# Fitting an antibody to ribosomal protein eL30

How can an antibody grip a surface where a tryptophan and greasy methionines lie among charged side chains and exposed backbone? It has to cover the nonpolar groups without crowding them or leaving polar atoms buried and unpaired. This site on the large ribosomal subunit protein eL30, from Candidatus Verstraetearchaeota, poses that problem for an antibody Fv.

Target: MDISKELKIAMSTGKVEIGFKTSLKAINNKKAKLIIVASNIPEKMKSKIEAKCNNVPIYIFPGTSWELGSVCGRPHMVSTVAIIDPGESSILKIKEG

Starting Fv: VH: QVQLVQSGAEVKKPGASVKVSCKASGYTFTDSYIHWVRQAPGQGLEWMGRIETNGDDIKYAPRLQDRVTMTRDTSTSTVYMELSSLRSEDTAVYYCARWLGERMEGFDYWGQGTTVTVSS VL: DVVMTQSPLSLPVTLGQPASISCKSSQSLLADFGETYLNWFQQRPGQSPRRLIYEVSKRDSGVPDRFSGSGSGTDFTLKISRVEAEDVGVYYCMQMYYQVLTFGQGTRLEIK

Predicted structure:
Amino acid sequence: MDISKELKIAMSTGKVEIGFKTSLKAINNKKAKLIIVASNIPEKMKSKIEAKCNNVPIYIFPGTSWELGSVCGRPHMVSTVAIIDPGESSILKIKEG
Amino acid sequence: QVQLVQSGAEVKKPGASVKVSCKASGYTFTDSYIHWVRQAPGQGLEWMGRIETNGDDIKYAPRLQDRVTMTRDTSTSTVYMELSSLRSEDTAVYYCARWLGERMEGFDYWGQGTTVTVSS
Amino acid sequence: DVVMTQSPLSLPVTLGQPASISCKSSQSLLADFGETYLNWFQQRPGQSPRRLIYEVSKRDSGVPDRFSGSGSGTDFTLKISRVEAEDVGVYYCMQMYYQVLTFGQGTRLEIK
Repeated sequence: MDISKELKIAMSTGKVEIGFKTSLKAINNKKAKLIIVASNIPEKMKSKIEAKCNNVPIYIFPGTSWELGSVCGRPHMVSTVAIIDPGESSILKIKEG
Repeated sequence: QVQLVQSGAEVKKPGASVKVSCKASGYTFTDSYIHWVRQAPGQGLEWMGRIETNGDDIKYAPRLQDRVTMTRDTSTSTVYMELSSLRSEDTAVYYCARWLGERMEGFDYWGQGTTVTVSS
Repeated sequence: DVVMTQSPLSLPVTLGQPASISCKSSQSLLADFGETYLNWFQQRPGQSPRRLIYEVSKRDSGVPDRFSGSGSGTDFTLKISRVEAEDVGVYYCMQMYYQVLTFGQGTRLEIK
């Protein structure tokens, strides 16, 4: 699976929260179905997500927050993304291994 | 003993190209980025771009993106910066600097600089 | 591009006195996860730049404690509590939050 491609499809056809704070809100509101984190997310931020994710799967994006930000069409770093609706993407299948 | 060792000084004519190398040692090259920064005589620092050493993340400064190309050779732990269509205003010292992808704190080590002189 | 504006551009200081350099960004550098990637570099005459401060206020290894950084959002400051002769050089701020990295213009510190 090309995770960058599937994330772009999810952004265009589904519903995705981009950013640490908005992703945590989606987790707290029980809307998130998958959480994607940059490979270089600070450990303290990752621990906050893990403490609140409540069985929502967490996937480590194979790239830094620079690359994740670029994939998300942001002019800055992005550490965290929450998938609420995969749309036409197959992005939720990464949790099946 | 992290080191970034750059290639030697270059003198070029307008319209030519220059290719500067940056050889890294003392750390895991493939988990990192190399950034290029230049400094014209008496001027400040200008970011030129970055290249991920083992991946597809390459970004160039918009002002230079049509003339700059960055490549890498992981077998020699070396990054190259090529600047084409040289002009006199490209006369500068060219630096490489590293960013470890694991850390959000970059540019802790810099190369020694490579002087490129463009003169007619 | 995010513009980083330093002031002053020239800073003559009496040996042993404090110095303060301002750096302002045209956009907020605060990441939504609470970190701010604003660095300070020192370039001594004839040398490559050296990182002094990372993440606004964290001193690099081997940097004397007379150097301190502070600020948030768009406004940042580098302070030298007691200028020494070895501090002569040009100081640059740089942001690493946005995809296109940008430096301030530099502040030349000289002993008067």

All structures and effects here come from computational prediction and scoring of the interface, and none is confirmed by experiment. Numbering is sequential along each chain. Antibody residues carry VH or VL, and residues without a prefix belong to the target. Each mutant is built from and compared with the baseline, the best design so far.

## The CDR-H1 and light-chain contacts

What happens with VH Y33R/VL D32N? The tyrosine, in CDR-H1, rests against T64, while the aspartate, in CDR-L1, touches G19 and F20 and hydrogen-bonds to the F20 backbone. Predicted binding is greatly reduced, and the antibody cannot be placed reliably. Losing either the aromatic ring or the charged hydrogen-bond acceptor could be responsible.

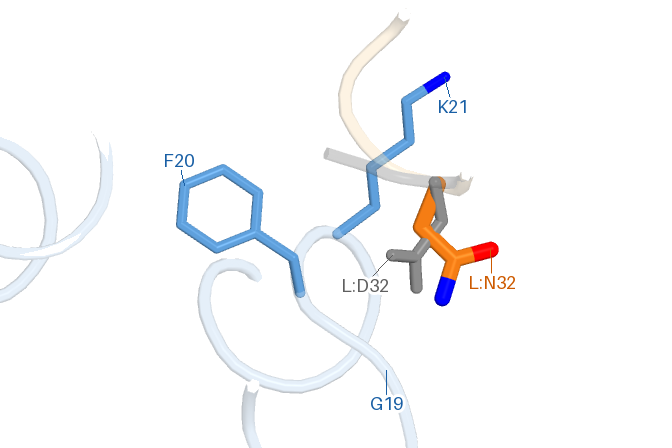
VL D32N near G19, F20 and K21, overlaid on the baseline pose, with the old side chain gray, the new one orange and target residues blue. The close-ups each come from a single predicted structure, whose polar contacts are dashed; some don't hold up in repeat predictions, and the text doesn't count them.

VL Y98 in CDR-L3 lies against H76, so what does the smaller ring of VL Y98H do? This mutant is far inferior by the score. Its pose is too uncertain to read contacts from, but histidine may be too small or too polar to stand in for tyrosine.

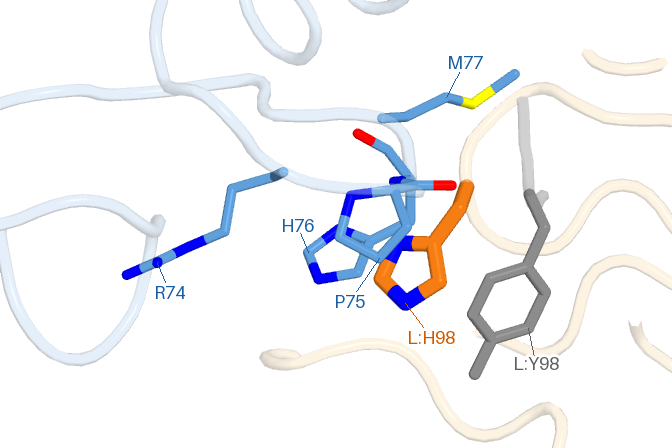
VL Y98H, overlaid on the baseline pose, beside R74, P75, H76 and M77.

How does VH E102S/VL F33D fare? The CDR-H3 glutamate only grazes N40, whereas the CDR-L1 phenylalanine contacts F20, M45 and S79. The pair is predicted to be beneficial and becomes the baseline. Serine still just brushes N40, and aspartate keeps only the M45 contact. These contacts do not explain the gain, and neither replacement can be credited alone.

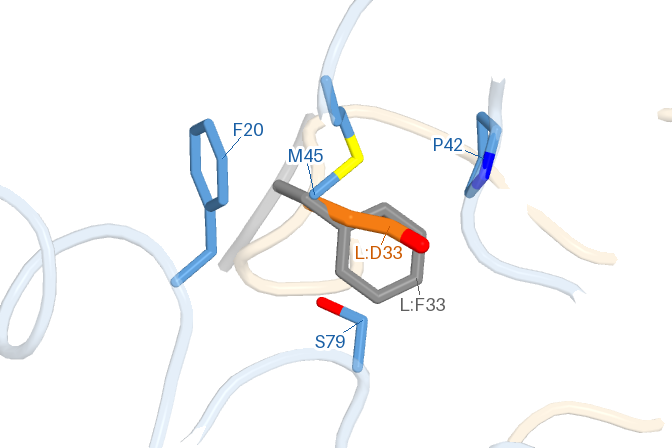
VL F33D with F20, P42, M45 and S79.

## Around the target's tryptophan

VH W99 in CDR-H3 presses against T64 and W66. What follows when VH W99E trades its large ring system for a flexible acid? The replacement is expected to enhance affinity greatly, and it is carried forward. Glutamate hydrogen-bonds to W66, VH Y33 now reaches W66 too, and VL D32 gains contact with K21, including a hydrogen bond to its backbone. These wider changes suggest that removing bulk lets the antibody settle more closely.

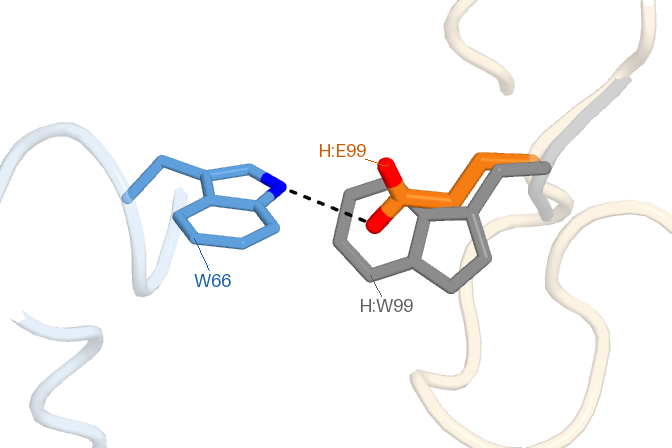
VH W99E beside W66, with the previous binder overlaid on the new pose.

VH R50 in CDR-H2 and VL L101 in CDR-L3 both flank W66. What is the effect of VH R50I/VL L101G? Predicted binding is sharply reduced, and no dependable pose emerges. Isoleucine lacks arginine's reach and glycine has no side chain, so the pair plausibly leaves W66 poorly covered, though the share of each is unknown.

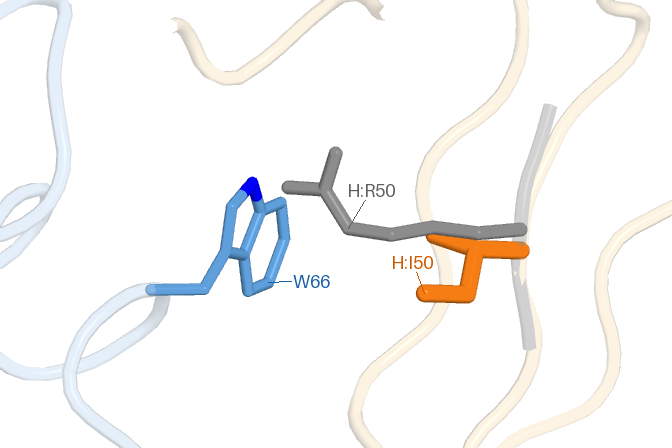
VH R50I next to W66.

## The polar edges of the site

VL D32 now touches G19 and K21 and hydrogen-bonds to the backbone of F20, K21 and T22. How does VL D32H compare? It is predicted to be strongly deleterious. Histidine retains only the G19 contact. A compact carboxylate can accept hydrogen bonds from successive backbone NH groups, an arrangement that a histidine ring probably cannot reproduce.

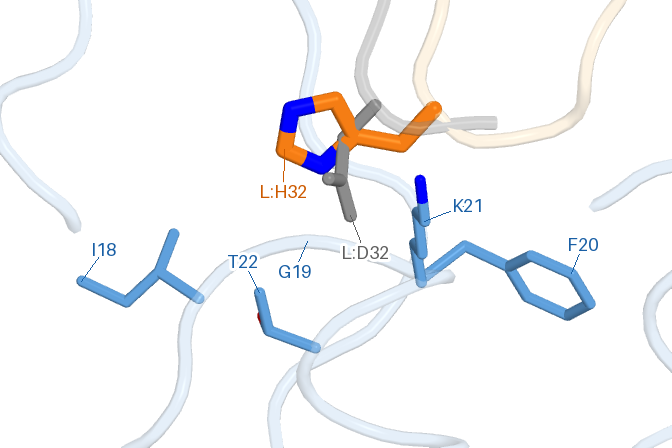
VL D32H beside the target stretch from I18 to T22.

What about VH D57N/VH R103T? The CDR-H2 aspartate sits against the similarly charged E67, and the CDR-H3 arginine leans on M77. The mutant is inferior by the score. Asparagine still touches E67, and VH Y33 gains a hydrogen bond to that glutamate, but threonine makes no lasting contact with the target. Lost coverage of M77 may outweigh any relief of charge repulsion.

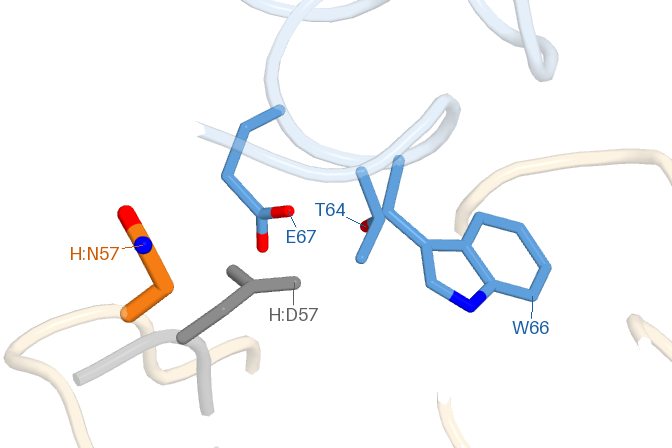
VH D57N with T64, W66 and E67.

VH Y33 hydrogen-bonds to T64 and lies against both T64 and W66. What does an acid do here, in VH Y33E? It is expected to reduce affinity greatly. The glutamate finds no steady partner, VH E99 loses its hydrogen bond to W66, and VL Q99 loses its packing against P75, although VL Q99 and VH M104 gain contact with W66. The missing ring is a likely cause, perhaps compounded by negative charge near E67.

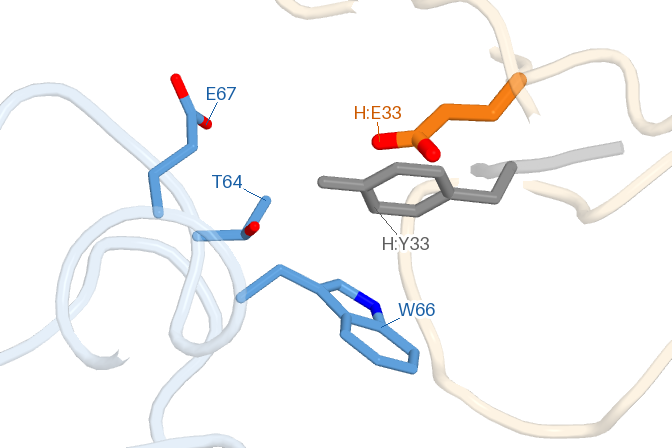
VH Y33E with T64, W66 and E67.

## The helix bearing W66 and E67

VH E52 in CDR-H2 holds a negative charge near E67, and VL M96 in CDR-L3 touches W66. Where does VH E52R/VL M96N lead? Predicted binding is improved, and this mutant becomes the baseline. Arginine forms a salt bridge with E67, while asparagine stays against W66 and adds a hydrogen bond involving backbone. VH H35 now meets W66, and VH M104 meets N40 and T64, although the VH E99 hydrogen bond to W66 and a contact between VL D33 and F20 disappear. Turning repulsion into attraction is an appealing explanation, but either replacement could contribute.

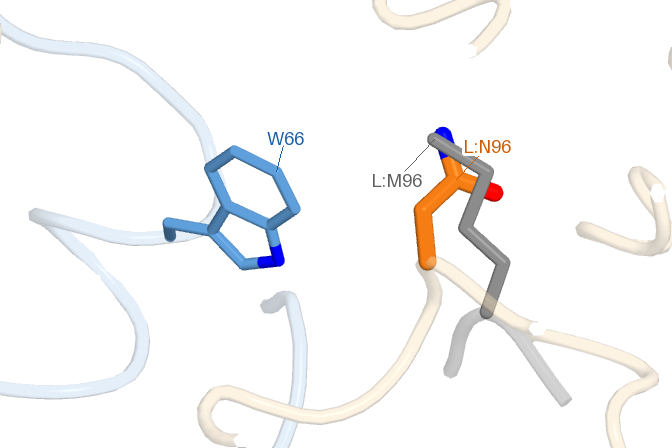
VL M96N beside W66.

With VH H35 of CDR-H1 now touching W66, what does the larger ring of VH H35Y bring? The replacement is predicted to be deleterious. Tyrosine hydrogen-bonds to W66, and new hydrogen bonds link VH G101 to N40 and VL Q99 to S70. However, VH E99 and VL N96 lose their contacts with W66. The longer side chain seems to displace its neighbors at a cost that the added bonds do not repay.

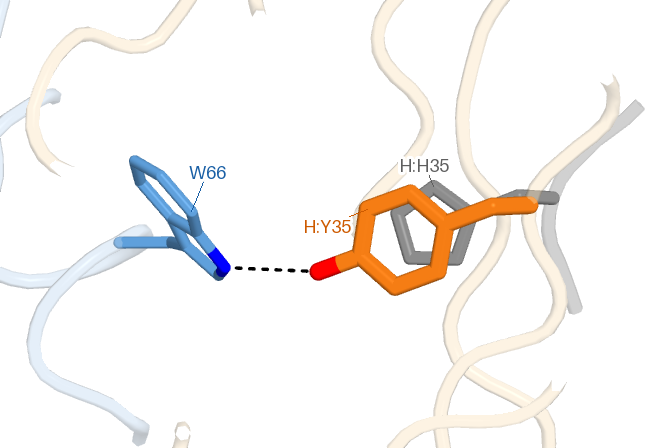
VH H35Y beside W66.

How does the site respond to VH Y33W/VH G101S? The tyrosine contacts T64 and W66, with a hydrogen bond to T64, while the CDR-H3 glycine only skims N40 and T64. By the score, the mutant is far inferior. Tryptophan keeps the packing but not the hydrogen bond, and serine makes a backbone hydrogen bond with N40. VH M104 withdraws from N40 and T64, and VL N96 loses its hydrogen bond to W66. Added bulk at either position may disturb the surrounding fit.

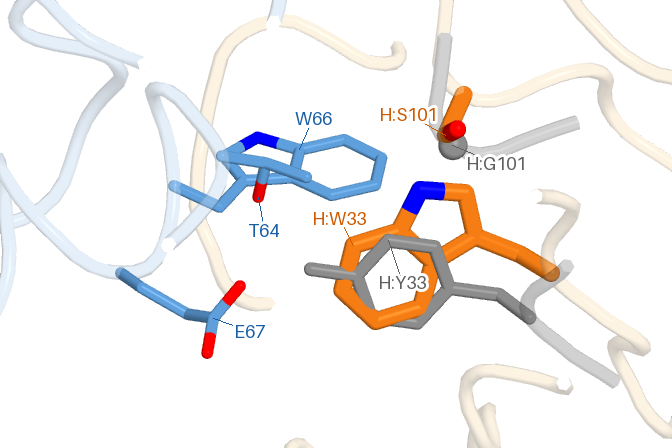
VH Y33W/VH G101S with T64, W66 and E67.

## Between W66 and the P75 to M77 loop

VL Y37 in CDR-L1 touches M77. VL Q99 in CDR-L3 contacts W66 and P75, hydrogen-bonds to the W66 backbone and pairs its own backbone with that of P75. What comes of VL Y37F/VL Q99T? Predicted binding is essentially unchanged, so the baseline stays. Phenylalanine still covers M77. Threonine keeps the packing and backbone pairing, and bonds to the backbone of P75 in place of that of W66. The ring and the main-chain pairing may matter more than the tyrosine hydroxyl or glutamine amide.

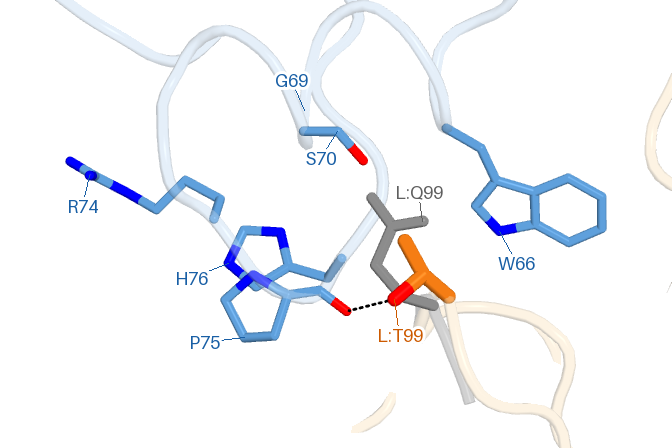
VL Q99T among W66, G69, S70, R74, P75 and H76.

VH E99 now rests against W66 without a hydrogen bond. What happens when VH E99M removes its charge? The replacement is predicted to be about neutral and is not kept. Methionine touches W66 as well, and VL Q99 gains a hydrogen bond to the R74 backbone. This supports the inference that glutamate's advantage over tryptophan lies mainly in its slimmer, more flexible shape.

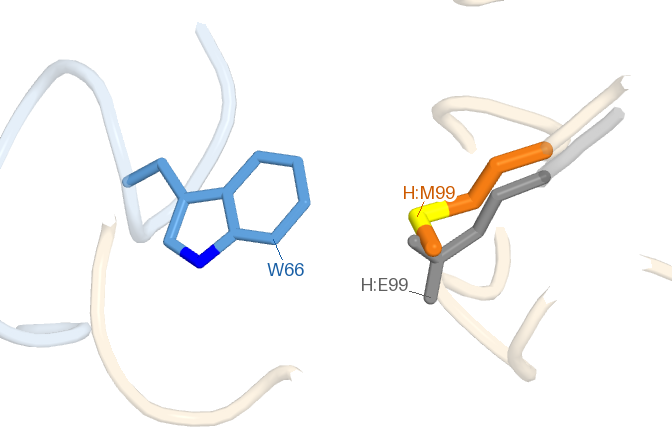
VH E99M beside W66.

VL Y97 in CDR-L3 lies against H76 and M77, hydrogen-bonds to H76 and makes backbone hydrogen bonds with W66 and M77. How does VL Y97R perform? It is roughly level with the baseline by the score, and tyrosine stays. Arginine preserves the H76 packing and the backbone pairing with M77. VL Q99 gains hydrogen bonds to the R74 and H76 backbone, while VH E99 and VL N96 lose packing against W66. Gains may offset losses, with the main chain holding the loop in register.

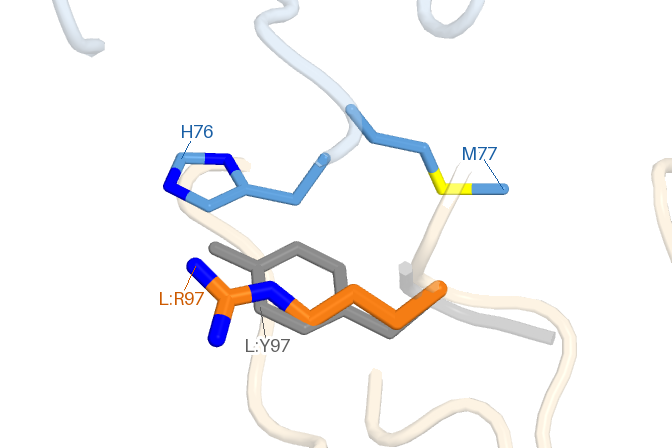
VL Y97R with H76 and M77.

VL L101 borders W66, so what happens when VL L101W offers a broader surface? Predicted binding is greatly reduced. The new ring touches W66, but VH H35 and VL N96 no longer pack there, and VH M104 leaves T64. Contacts gained at N40 and F20 apparently cannot make up for crowding around W66.

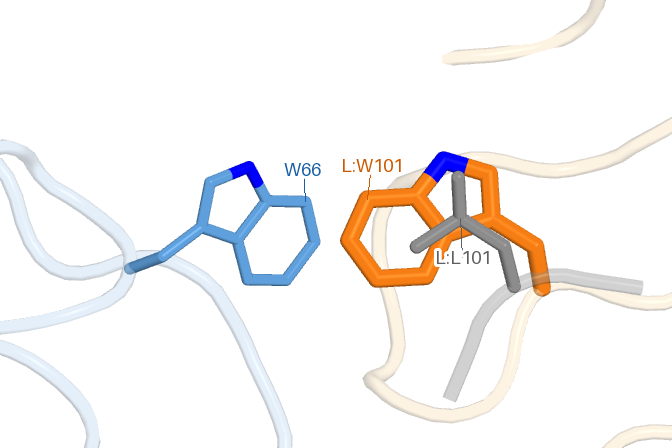
VL L101W beside W66.

VH R50 lies along W66, and VH M104 in CDR-H3 spans N40, T64, W66 and M77. What results from VH R50W/VH M104W? The pair is expected to reduce affinity severely. VH W50 still meets W66, while VH W104 keeps N40 and M77 but exchanges T64 and W66 for P42 and S65. VH E99 and VL N96 also lose hold of W66. One or both rigid rings probably fit worse than the flexible chains they replace.

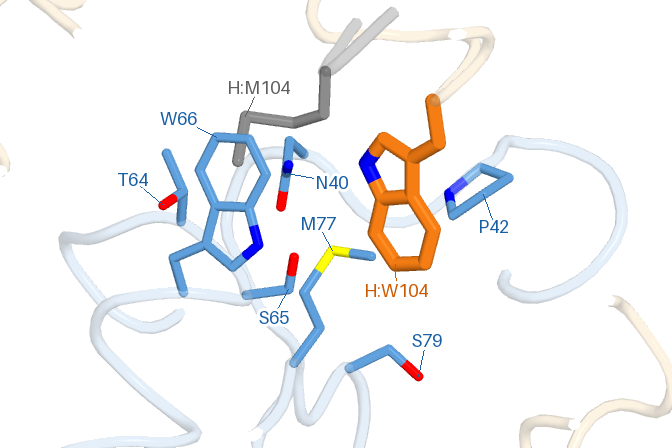
VH M104W among N40, P42, T64, S65, W66, M77 and S79.

## The interface as a whole

The best design carries VH E52R/W99E/E102S and VL F33D/M96N. It is far superior to the start by the score, and its interface is predicted with confidence.

Final Fv: VH: QVQLVQSGAEVKKPGASVKVSCKASGYTFTDSYIHWVRQAPGQGLEWMGRIRTNGDDIKYAPRLQDRVTMTRDTSTSTVYMELSSLRSEDTAVYYCARELGSRMEGFDYWGQGTTVTVSS VL: DVVMTQSPLSLPVTLGQPASISCKSSQSLLADDGETYLNWFQQRPGQSPRRLIYEVSKRDSGVPDRFSGSGSGTDFTLKISRVEAEDVGVYYCMQNYYQVLTFGQGTRLEIK

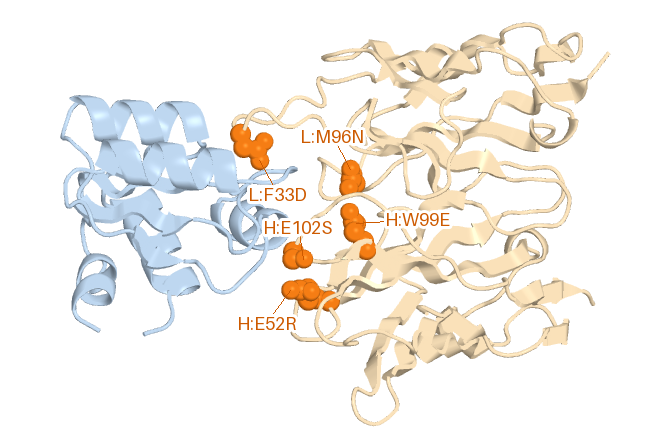
The whole final complex, with the target pale blue, the binder pale orange and the side chains that differ from the start as orange spheres.

The predictions favor a close, uncrowded enclosure of W66, built from VH Y33, VH H35, VH R50, VH M104, VL N96 and VL L101, with a flexible glutamate or methionine at VH position 99. Beside it, they favor arginine at VH position 52 facing E67, although that evidence comes paired with VL M96N.

Toward the edges, they prefer aspartate at VL position 32, near the backbone from F20 to T22, and tyrosine at VL position 98, against P75 and H76. VL positions 97 and 99 pair with the target through their backbones and tolerate arginine and threonine respectively, while either tyrosine or phenylalanine at VL position 37 can cover M77.

The predictions argue against adding bulky aromatics around W66, stripping away the side chains that enclose it, or putting a charge in place of VH Y33. They also suggest that a new hydrogen bond is worth little if it costs the neighboring residues their fit.